# Reading a nanobody interface with 8-oxo-dGTP diphosphatase, change by change

The target is 8-oxo-dGTP diphosphatase from Bacteroidota, a type of enzyme that breaks down oxidized nucleotides before they can enter DNA. The site spans strands, helices and loops, and it mixes acidic, basic and hydrophobic side chains.

Target sequence: MLYVTCALIIHQEKILICQRSEKMKLPLKWEFPGGKIEAGESKKDCLIREIKEELHLDIEVNEPLQMVEHHYIDFSLQLFPFVCTVIAGELTPQEHAQAIWVSRQQLMNYDWAEADIPIVKEFLSGNIIKD

The binder is a nanobody of 120 residues, which meets this site with its three CDR loops and part of its framework.

Starting sequence: DVQLVESGGGLVQAGGSLRLSCAASGFTLKDYYVYWGRQAPGKGREWVSDILNDGGIAYYASSVKGRFTISRDNAKNTLYLQMNNLKPEDTALYYCVKETSDGRYDDHVWGQGTQVTVSS

Predicted complex (target, then binder):
Amino acid sequence: MLYVTCALIIHQEKILICQRSEKMKLPLKWEFPGGKIEAGESKKDCLIREIKEELHLDIEVNEPLQMVEHHYIDFSLQLFPFVCTVIAGELTPQEHAQAIWVSRQQLMNYDWAEADIPIVKEFLSGNIIKD
Amino acid sequence: DVQLVESGGGLVQAGGSLRLSCAASGFTLKDYYVYWGRQAPGKGREWVSDILNDGGIAYYASSVKGRFTISRDNAKNTLYLQMNNLKPEDTALYYCVKETSDGRYDDHVWGQGTQVTVSS
């Protein structure tokens, strides 16, 4: 069982989404960026560190979304999502094939990893971003 | 066996300089994402600097930009961090981290770190 945080990063009413590379597990699927929680590390500290590592962005971690438990063929995870905002930095993806800012209306148009689908639906059911 | 061994830390007065080394063994440094991080007492882990495998382009946390310089010696399989104009706020355990390239499912290998203490 993997314990993973992820960030629904909002900037100027757009949401950051990331495409996994061809070399990764779940190749070319779309996901919210994040990382595995290390021993002795809080979920918020993990997320701040991982987003800096992966994208070179400074974020503020805000409200949590509902945890997702998902079972893939080769691994299982508990995914802990948080709404985040950008404080500083320039988006510089280190490993992802793409990282793009999209509107709320466009979110369902992407080939999401299965574990991320409940997060997208929860976000769309709320009023976190106004159209 | 994959290992990262940091050295070069110590006690230094504000305004001073230190050069940290991160010796990698069990893998080829240039083939993986490896970065410098630090952890101040009572604080979370902070990413400090990395350098791209292919172009040598370096990135820095805003708190150290202009004062710290990352470099890599592939022949020695060693990553360096030159720290100039040190401040008391730079006091931390400095460590290297190696990642696999699997995004949010990356495994991390952590060095034990080298202590840097900056006196006022």
């Amino acid at each position: 069982m993997l314990y993973v945080t992820c960030a629904l990063i909002i900037h100027q009413e757009k949401i950051l989404i990331c495409q996994r590379s061809e070399k990764m597990k779940l190749p070319l699927k779309w996901e919210f960026p994040g990382g595995k929680i290390e021993a002795g590390e809080s979920k918020k500290d993990c997320l701040i560190r991982e987003i800096k590592e992966e994208l070179h962005l400074d974020i503020e971690v805000n409200e949590p979304l509902q945890m997702v438990e998902h079972h893939y063929i080769d691994f299982s995870l508990q995914l802990f999502p948080f709404v985040c905002t950008v404080i500083a930095g320039e988006l510089t993806p280190q490993e992802h094939a793409q990282a793009i800012w999209v509107s709320r209306q466009q979110l369902m148009n992407y080939d999401w990893a299965e574990a991320d689908i409940p997060i997208v639906k929860e976000f769309l059911s709320g009023n976190i971003i106004k159209d | 066996d994959v290992q990262l061994v940091e050295s070069g830390g110590g006690l230094v007065q504000a305004g001073g300089s230190l050069r940290l080394s991160c010796a990698a063994s069990g893998f080829t440094l240039k083939d993986y994402y490896v970065y410098w991080g630090r952890q101040a007492p009572g604080k979370g882990r902070e990413w400090v600097s990395d350098i791209l495998n292919d172009g040598g382009i370096a990135y820095y946390a805003s708190s150290v930009k202009g004062r710290f310089t990352i470099s890599r010696d592939n022949a020695k399989n060693t990553l360096y961090l030159q720290m100039n104009n040190l401040k008391p706020e730079d006091t931390a355990l400095y460590y290297c981290v190696k990642e696999t390239s699997d995004g949010r499912y990356d495994d991390h290998v952590w060095g034990q770190g080298t202590q840097v203490t900056v006196s006022s």

All structures and binding outcomes here are computed predictions, with nothing measured at the bench. Residues are numbered sequentially along each chain, without an antibody numbering scheme. Each variant is made from and compared with the current lead, the best design up to that point.

## 1. Y33W/Y59F

Would Y33W/Y59F disrupt binding to the target? Yes, predicted binding is severely disrupted.

In the starting design, the binder's Tyr33 in CDR1 hydrogen-bonds to the backbone of target Glu53, while Tyr59 in CDR2 rests against target His56 and Thr92. Both changes remove a hydroxyl, and tryptophan adds bulk. The variant cannot be placed reliably on the target, and either change could be responsible.

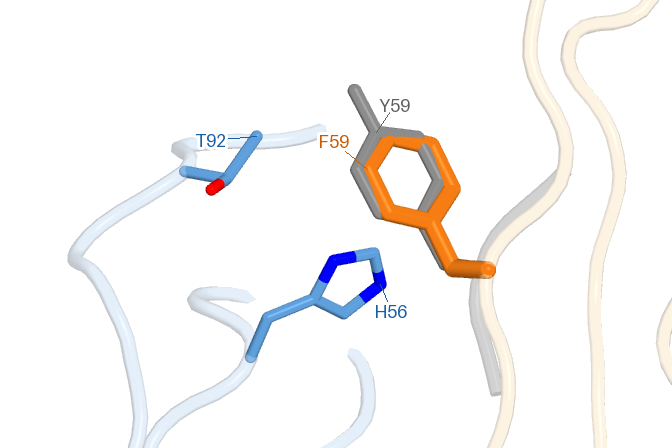
Y59F beside target His56 and Thr92, with the old side chain in gray, the new one in orange and target residues in blue. These views use one predicted model apiece and draw its polar contacts as dashes; the text goes by what most predictions agree on, which may be fewer bonds.

## 2. D107N

Does D107N retain, exceed or fall short of the current lead's binding? It is predicted to fall short.

The binder's Asp107, in CDR3, forms a salt bridge with target Lys36. Asparagine has a similar shape but no charge. Lost attraction is one possible cause, though the variant's pose is too uncertain to show that the bridge itself is needed.

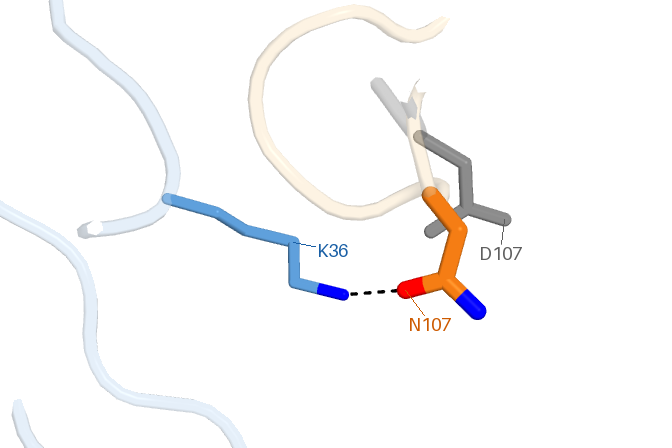
D107N beside target Lys36.

## 3. G103S

Does G103S make the binder stick better? No, predicted binding stays roughly where it was, and the change is not kept.

Gly103 in the binder's CDR3 hydrogen-bonds through its backbone to target Glu95. Serine preserves this and adds side-chain hydrogen bonds to target Glu54 and Glu95. Nearby, binder Asp102 loses its backbone bond to target Arg20 and its salt bridge and packing with target Lys25, which now meets binder Tyr105 and Asp106. The gains and losses may cancel.

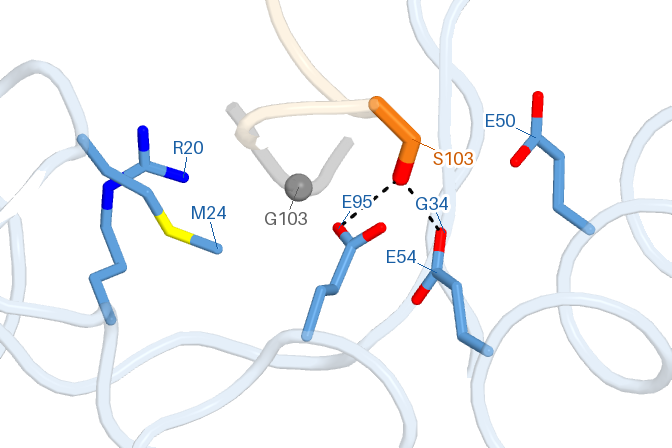
G103S with target Arg20, Glu54 and Glu95 among the surrounding residues.

## 4. L52V/D107I

What happens to binding with L52V/D107I? It stays put in the prediction, so the current lead stands.

Binder position 52, in CDR2, only grazes target Gln94 as either leucine or valine. Isoleucine at 107 gives up the salt bridge and hardly reaches target Lys36. That bridge therefore seems dispensable, at least alongside L52V. The contacts do not explain why asparagine fares worse.

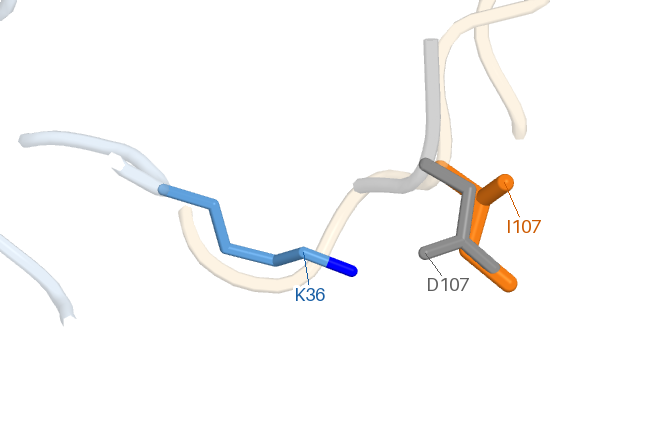
D107I beside target Lys36.

## 5. R104Y

Does R104Y undermine what the current lead already does well? Yes, it badly undermines predicted binding.

Arg104 in the binder's CDR3 lies against target Val4, Glu31, Gly34 and Leu79. It forms salt bridges with target Glu31 and Asp116 and hydrogen-bonds to the backbones of target Phe32 and Lys36. Tyrosine cannot reproduce a long, flexible chain ending in a positive charge, which may be why no dependable pose emerges.

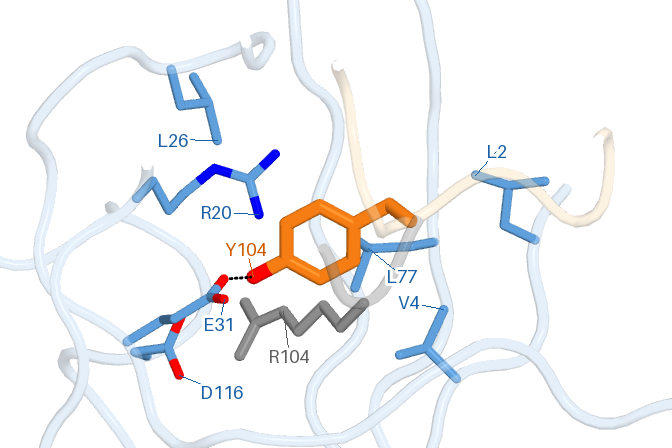
R104Y among target residues including Val4, Glu31 and Asp116.

## 6. Y59L/Y105W

Would Y59L/Y105W disrupt binding? Yes, the modelled loss is large.

Leucine replaces the binder ring that meets target His56 and Thr92. In CDR3, tryptophan enlarges Tyr105, which sits against target Val4, Arg20 and Phe75. Lost packing at one spot or crowding at the other could be to blame, but the new contacts cannot be trusted enough to say.

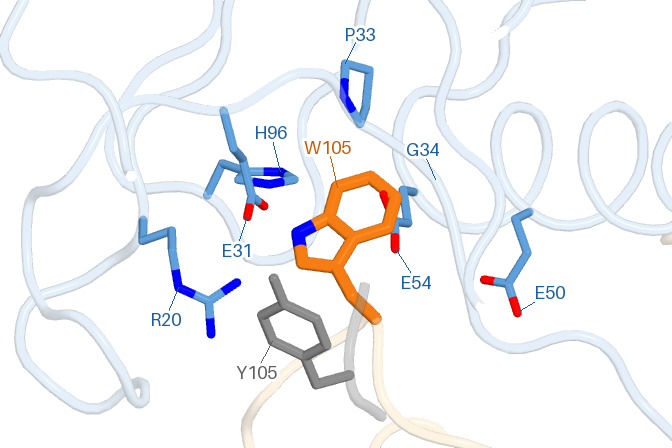
Y105W, laid onto the current lead's pose, near target Arg20, Glu31 and His96.

## 7. D102L

Does D102L match, exceed or fall short of the current lead? Its computed binding falls short.

Asp102 in the binder's CDR3 forms salt bridges with target Arg20 and Lys25, hydrogen-bonds with both, and nestles against target Met24. Leucine offers this basic patch no negative charge. That is a plausible cost, although the variant's placement is unresolved.

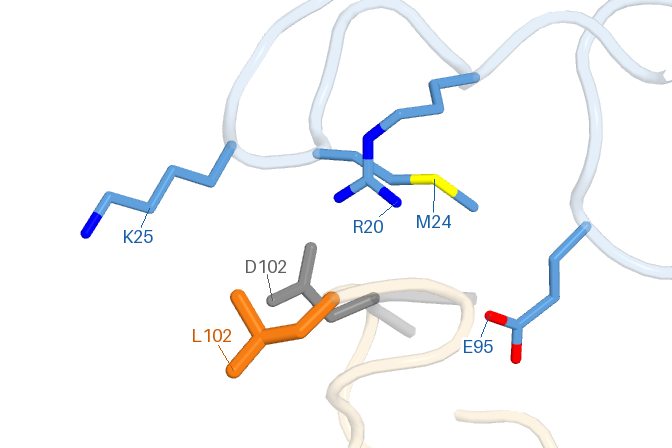
D102L with target Arg20, Met24, Lys25 and Glu95.

## 8. R104L

Does R104L improve the binder's grip? No, it makes predicted binding much worse.

Leucine could in principle suit target Val4 and Leu79, but it cannot replace arginine's salt bridges to target Glu31 and Asp116. The variant finds no convincing position, suggesting that hydrophobic character alone is insufficient here.

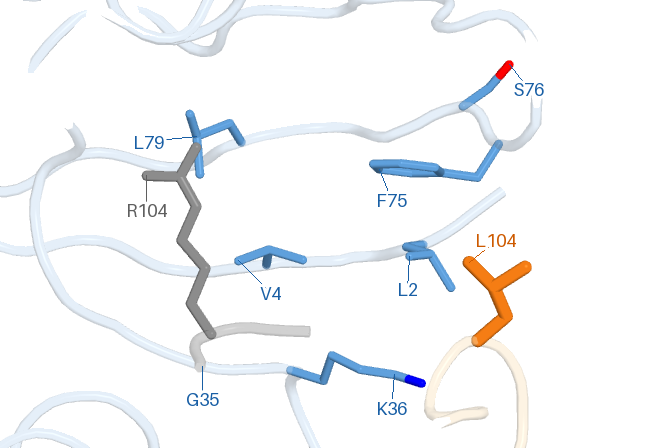
R104L, overlaid on the current lead's pose, near target Val4, Lys36 and Leu79.

## 9. R104T

What does R104T do to binding? Predicted binding drops sharply.

Threonine can form hydrogen bonds, but it is short and neutral, and again the pose is uncertain. With aromatic, aliphatic and small polar replacements all faring poorly, binder position 104 appears to need arginine's combination of reach and charge.

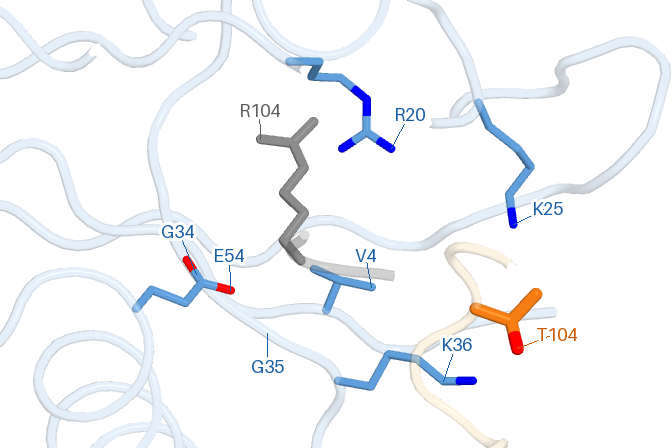
R104T, laid onto the current lead's pose, near target Val4, Gly34 and Lys36.

## 10. D50H/D107W

Does D50H/D107W undercut the current lead? Yes, it is expected to bind far less well.

The binder's Asp50, in CDR2, hydrogen-bonds to target His56, and histidine changes both the shape and the charge of that partner. Tryptophan at 107 puts a large ring where aspartate pairs with target Lys36. Neither change is isolated, and there is no reliable structure to settle the cause.

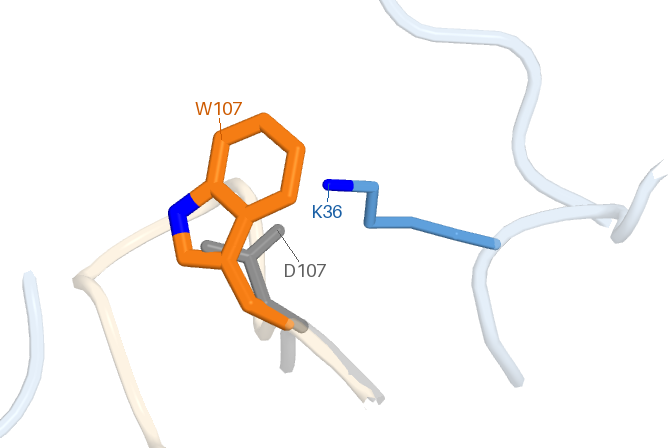
D107W, overlaid on the current lead's pose, beside target Lys36.

## 11. D50E/Y105H

Would D50E/Y105H disturb binding? Yes, predicted binding suffers heavily.

Glutamate keeps the charge at binder position 50 but extends it, possibly spoiling the bond to target His56. Histidine at 105 offers a smaller, more polar ring to a surface that includes target Val4 and Phe75. Both explanations are tentative, since the complex is not modelled with confidence.

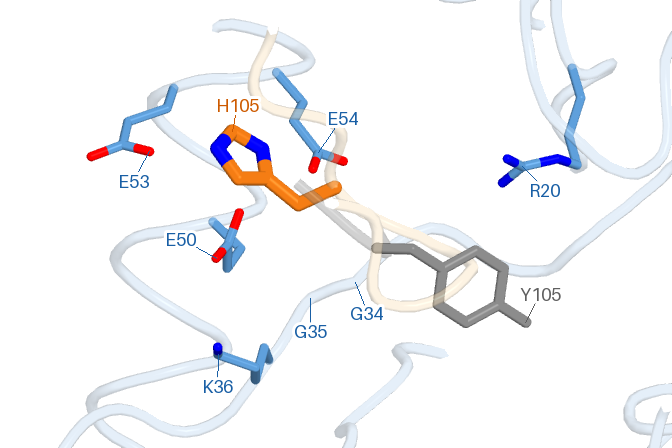
Y105H with nearby target residues including Arg20, Lys36 and Glu50.

## 12. D106Y

Does D106Y retain, surpass or fall below the current lead's binding? It falls far below in the prediction.

Asp106 in the binder's CDR3 sits close to target Glu54 and Glu95, so removing its charge might seem helpful. Yet the tyrosine variant has no well-defined pose. The contacts do not explain this, though a bulky ring might disturb the loop's shape.

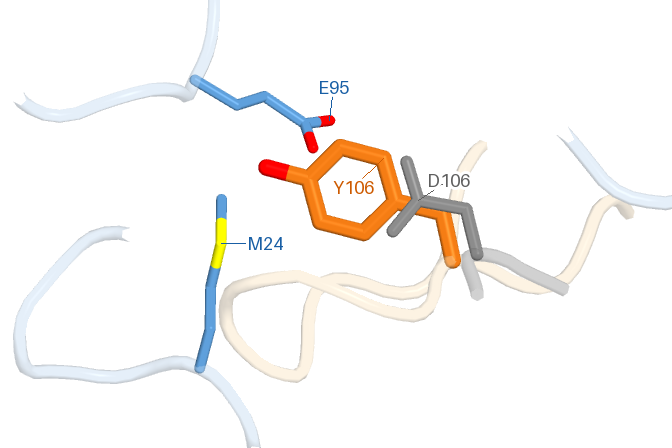
D106Y, laid onto the current lead's pose, with target Met24 and Glu95.

## 13. E99R

Does E99R make the binder stick better? Yes, it improves predicted binding and becomes the current lead.

Glu99 in the binder's CDR3 faces the like charges of target Glu50, Glu53 and Glu95. Arginine forms salt bridges with these and with target Glu54, probably turning repulsion into attraction despite the nearby target Arg49.

Elsewhere, binder Tyr105 gains contact with target Leu2. The salt bridge to target Lys25 passes from binder Asp102 to Asp106, and Asp102 also loses its backbone bond to target Arg20.

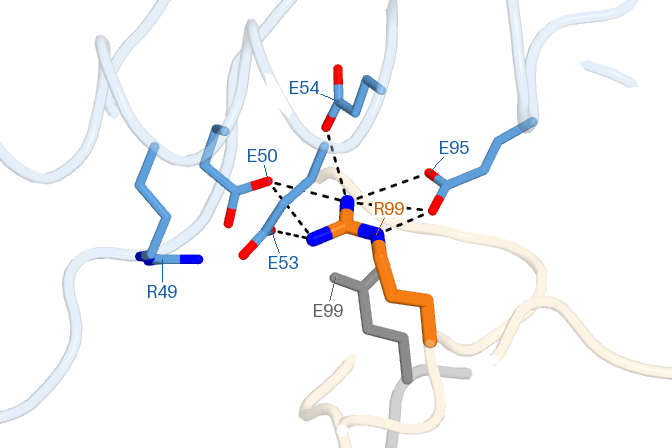
E99R with target Arg49, Glu50, Glu53, Glu54 and Glu95.

## 14. S101G/Y105L

What happens when S101G/Y105L is added? Predicted binding increases greatly, and both changes join E99R in the current lead.

In the binder's CDR3, Ser101 touches target Lys23, whereas glycine only brushes target Met24 and Glu95. Leucine at 105 gives up tyrosine's contacts with target Leu2 and Val4, stays against target Arg20, Lys25 and Phe75, and gains a hydrogen bond from its backbone to target Lys36. Binder Asp102 recovers its backbone bond to Arg20 and takes the Lys25 bridge back from Asp106.

A flexible glycine and a smaller hydrophobic side chain may let the loop settle better, but the credit belongs to the pair.

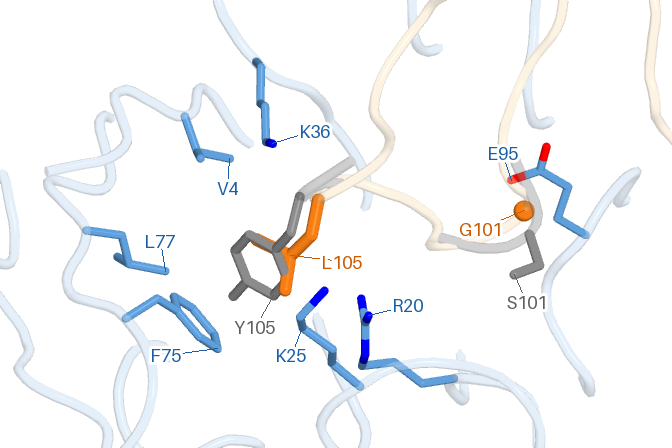
S101G/Y105L with target residues including Arg20, Lys25, Lys36 and Phe75.

## 15. H108R

Does H108R undermine the current lead's strengths? Yes, computed binding is much weaker.

His108 in the binder's CDR3 hydrogen-bonds to target Arg49, Glu50 and Glu53. Arginine makes salt bridges with target Glu38, Glu50 and Glu53, but brings positive charge close to Arg49. Other contacts disappear: binder Arg45 leaves target Arg49, binder Arg104 loses its backbone bond to target Lys36, and binder Trp110 loses its hydrogen bond to target Glu38. Repulsion and disturbed neighbours may outweigh the new bridges.

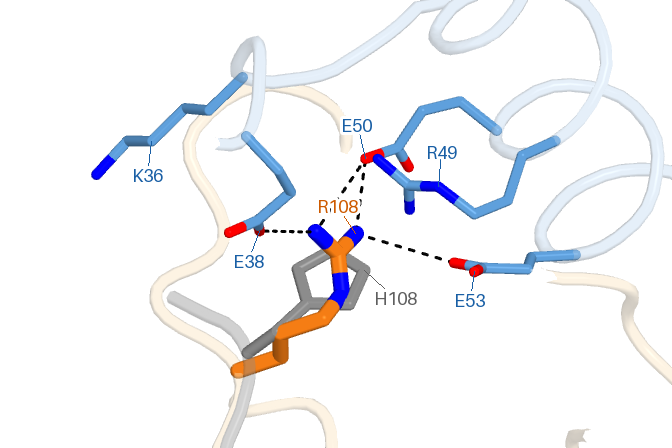
H108R with target Lys36, Glu38, Arg49, Glu50 and Glu53.

## 16. D50S

Does D50S equal, exceed or trail the current lead? It trails in predicted binding.

The binder's Asp50 hydrogen-bonds to target His56, while the shorter, neutral serine scarcely reaches it. Because this change comes alone, it is more direct evidence that the aspartate contributes, probably through that bond.

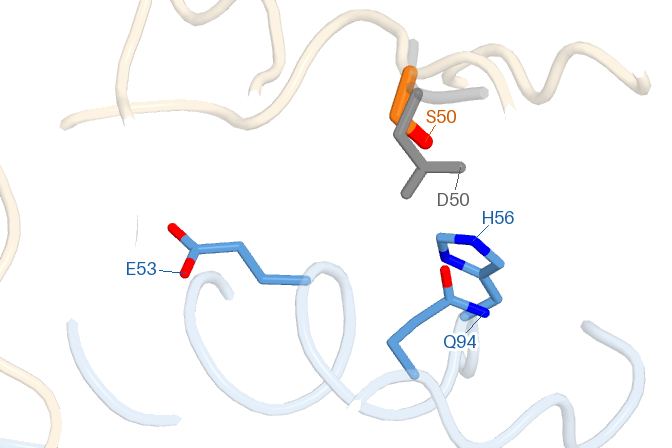
D50S with target Glu53, His56 and Gln94.

## 17. D102L

Does D102L help the binder stick now that CDR3 has changed? No, predicted binding is again worse.

This time the new contacts can be read. Leucine retains the backbone hydrogen bond to target Arg20 but loses the salt bridges and the packing around target Met24 and Lys25. Binder Tyr33 also slips away from target Glu95, and binder Leu105 from target Arg20. The same outcome in two backgrounds suggests that this patch prefers an acidic partner.

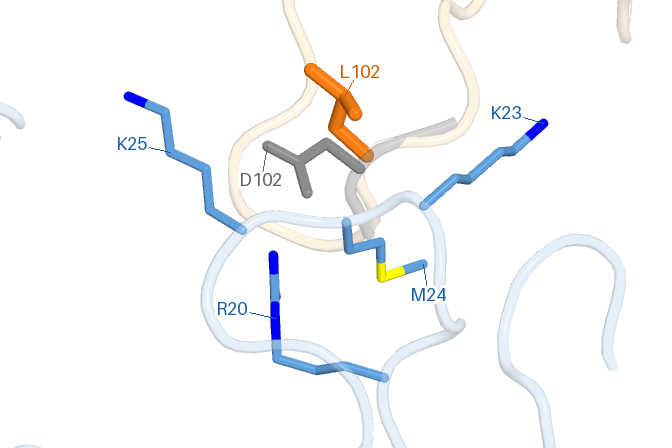
D102L with target Arg20, Lys23, Met24 and Lys25.

## 18. Y33K

How does binding respond to Y33K? It is predicted to increase, and the change is kept.

Binder Tyr33 hydrogen-bonds to the backbone of target Glu53 and lies against target Glu53, Gln94 and Glu95. Lysine instead concentrates on Gln94, resting against it and donating a hydrogen bond, while binder Arg99 regains close contact with Glu53. A slimmer, positive side chain may suit this acidic neighbourhood and leave Arg99 more room.

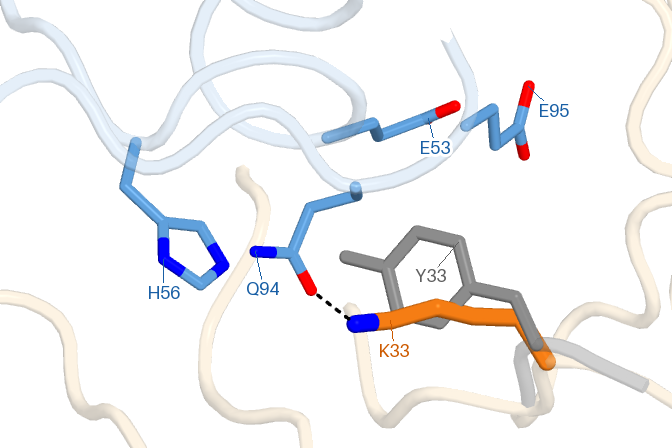
Y33K with target Glu53, His56, Gln94 and Glu95.

## The resulting design

The best design overall carries Y33K/E99R/S101G/Y105L. It is predicted to bind far better than the start, and its interface is modelled with confidence.

Final sequence: DVQLVESGGGLVQAGGSLRLSCAASGFTLKDYKVYWGRQAPGKGREWVSDILNDGGIAYYASSVKGRFTISRDNAKNTLYLQMNNLKPEDTALYYCVKRTGDGRLDDHVWGQGTQVTVSS

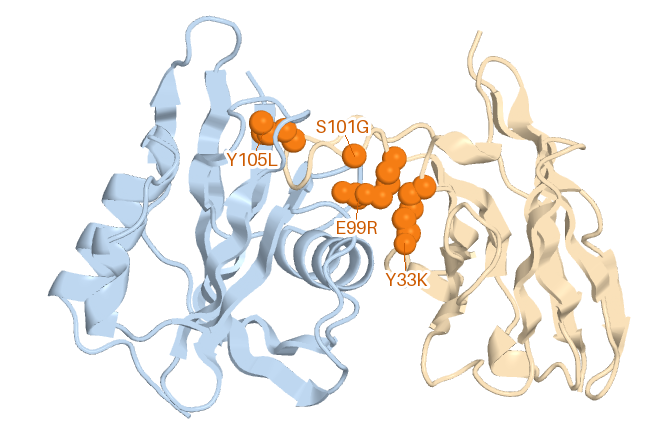
The whole final complex, with the target in pale blue, the binder in pale orange and side chains that differ from the start as orange spheres.

## What this target wants from a binder

The predictions favor a CDR3 whose charges match the local surface. Binder Arg104 reaches target Glu31 and Asp116, binder Arg99 faces target Glu50, Glu53, Glu54 and Glu95, and binder Asp102 pairs with target Arg20 and Lys25. Glycine at 101 and leucine at 105 are favored together.

Outside CDR3, the predictions prefer lysine at 33 beside target Gln94 and aspartate at 50 beside target His56. The binder's aromatic Tyr35, Trp47, Tyr59 and Trp110 also line the interface, though none is tested alone. There is some latitude for serine at 103, and for valine at 52 paired with isoleucine at 107.

The predictions argue against replacing Arg104, and against leucine at 102, serine at 50, tyrosine at 106 or asparagine at 107. Every variant that introduces tryptophan fares poorly, although each carries a second change. Positive charge also needs the right setting: arginine is favored at binder position 99, but at 108, where the side chain bonds to target Arg49 as well as to glutamates, the predictions favor keeping histidine.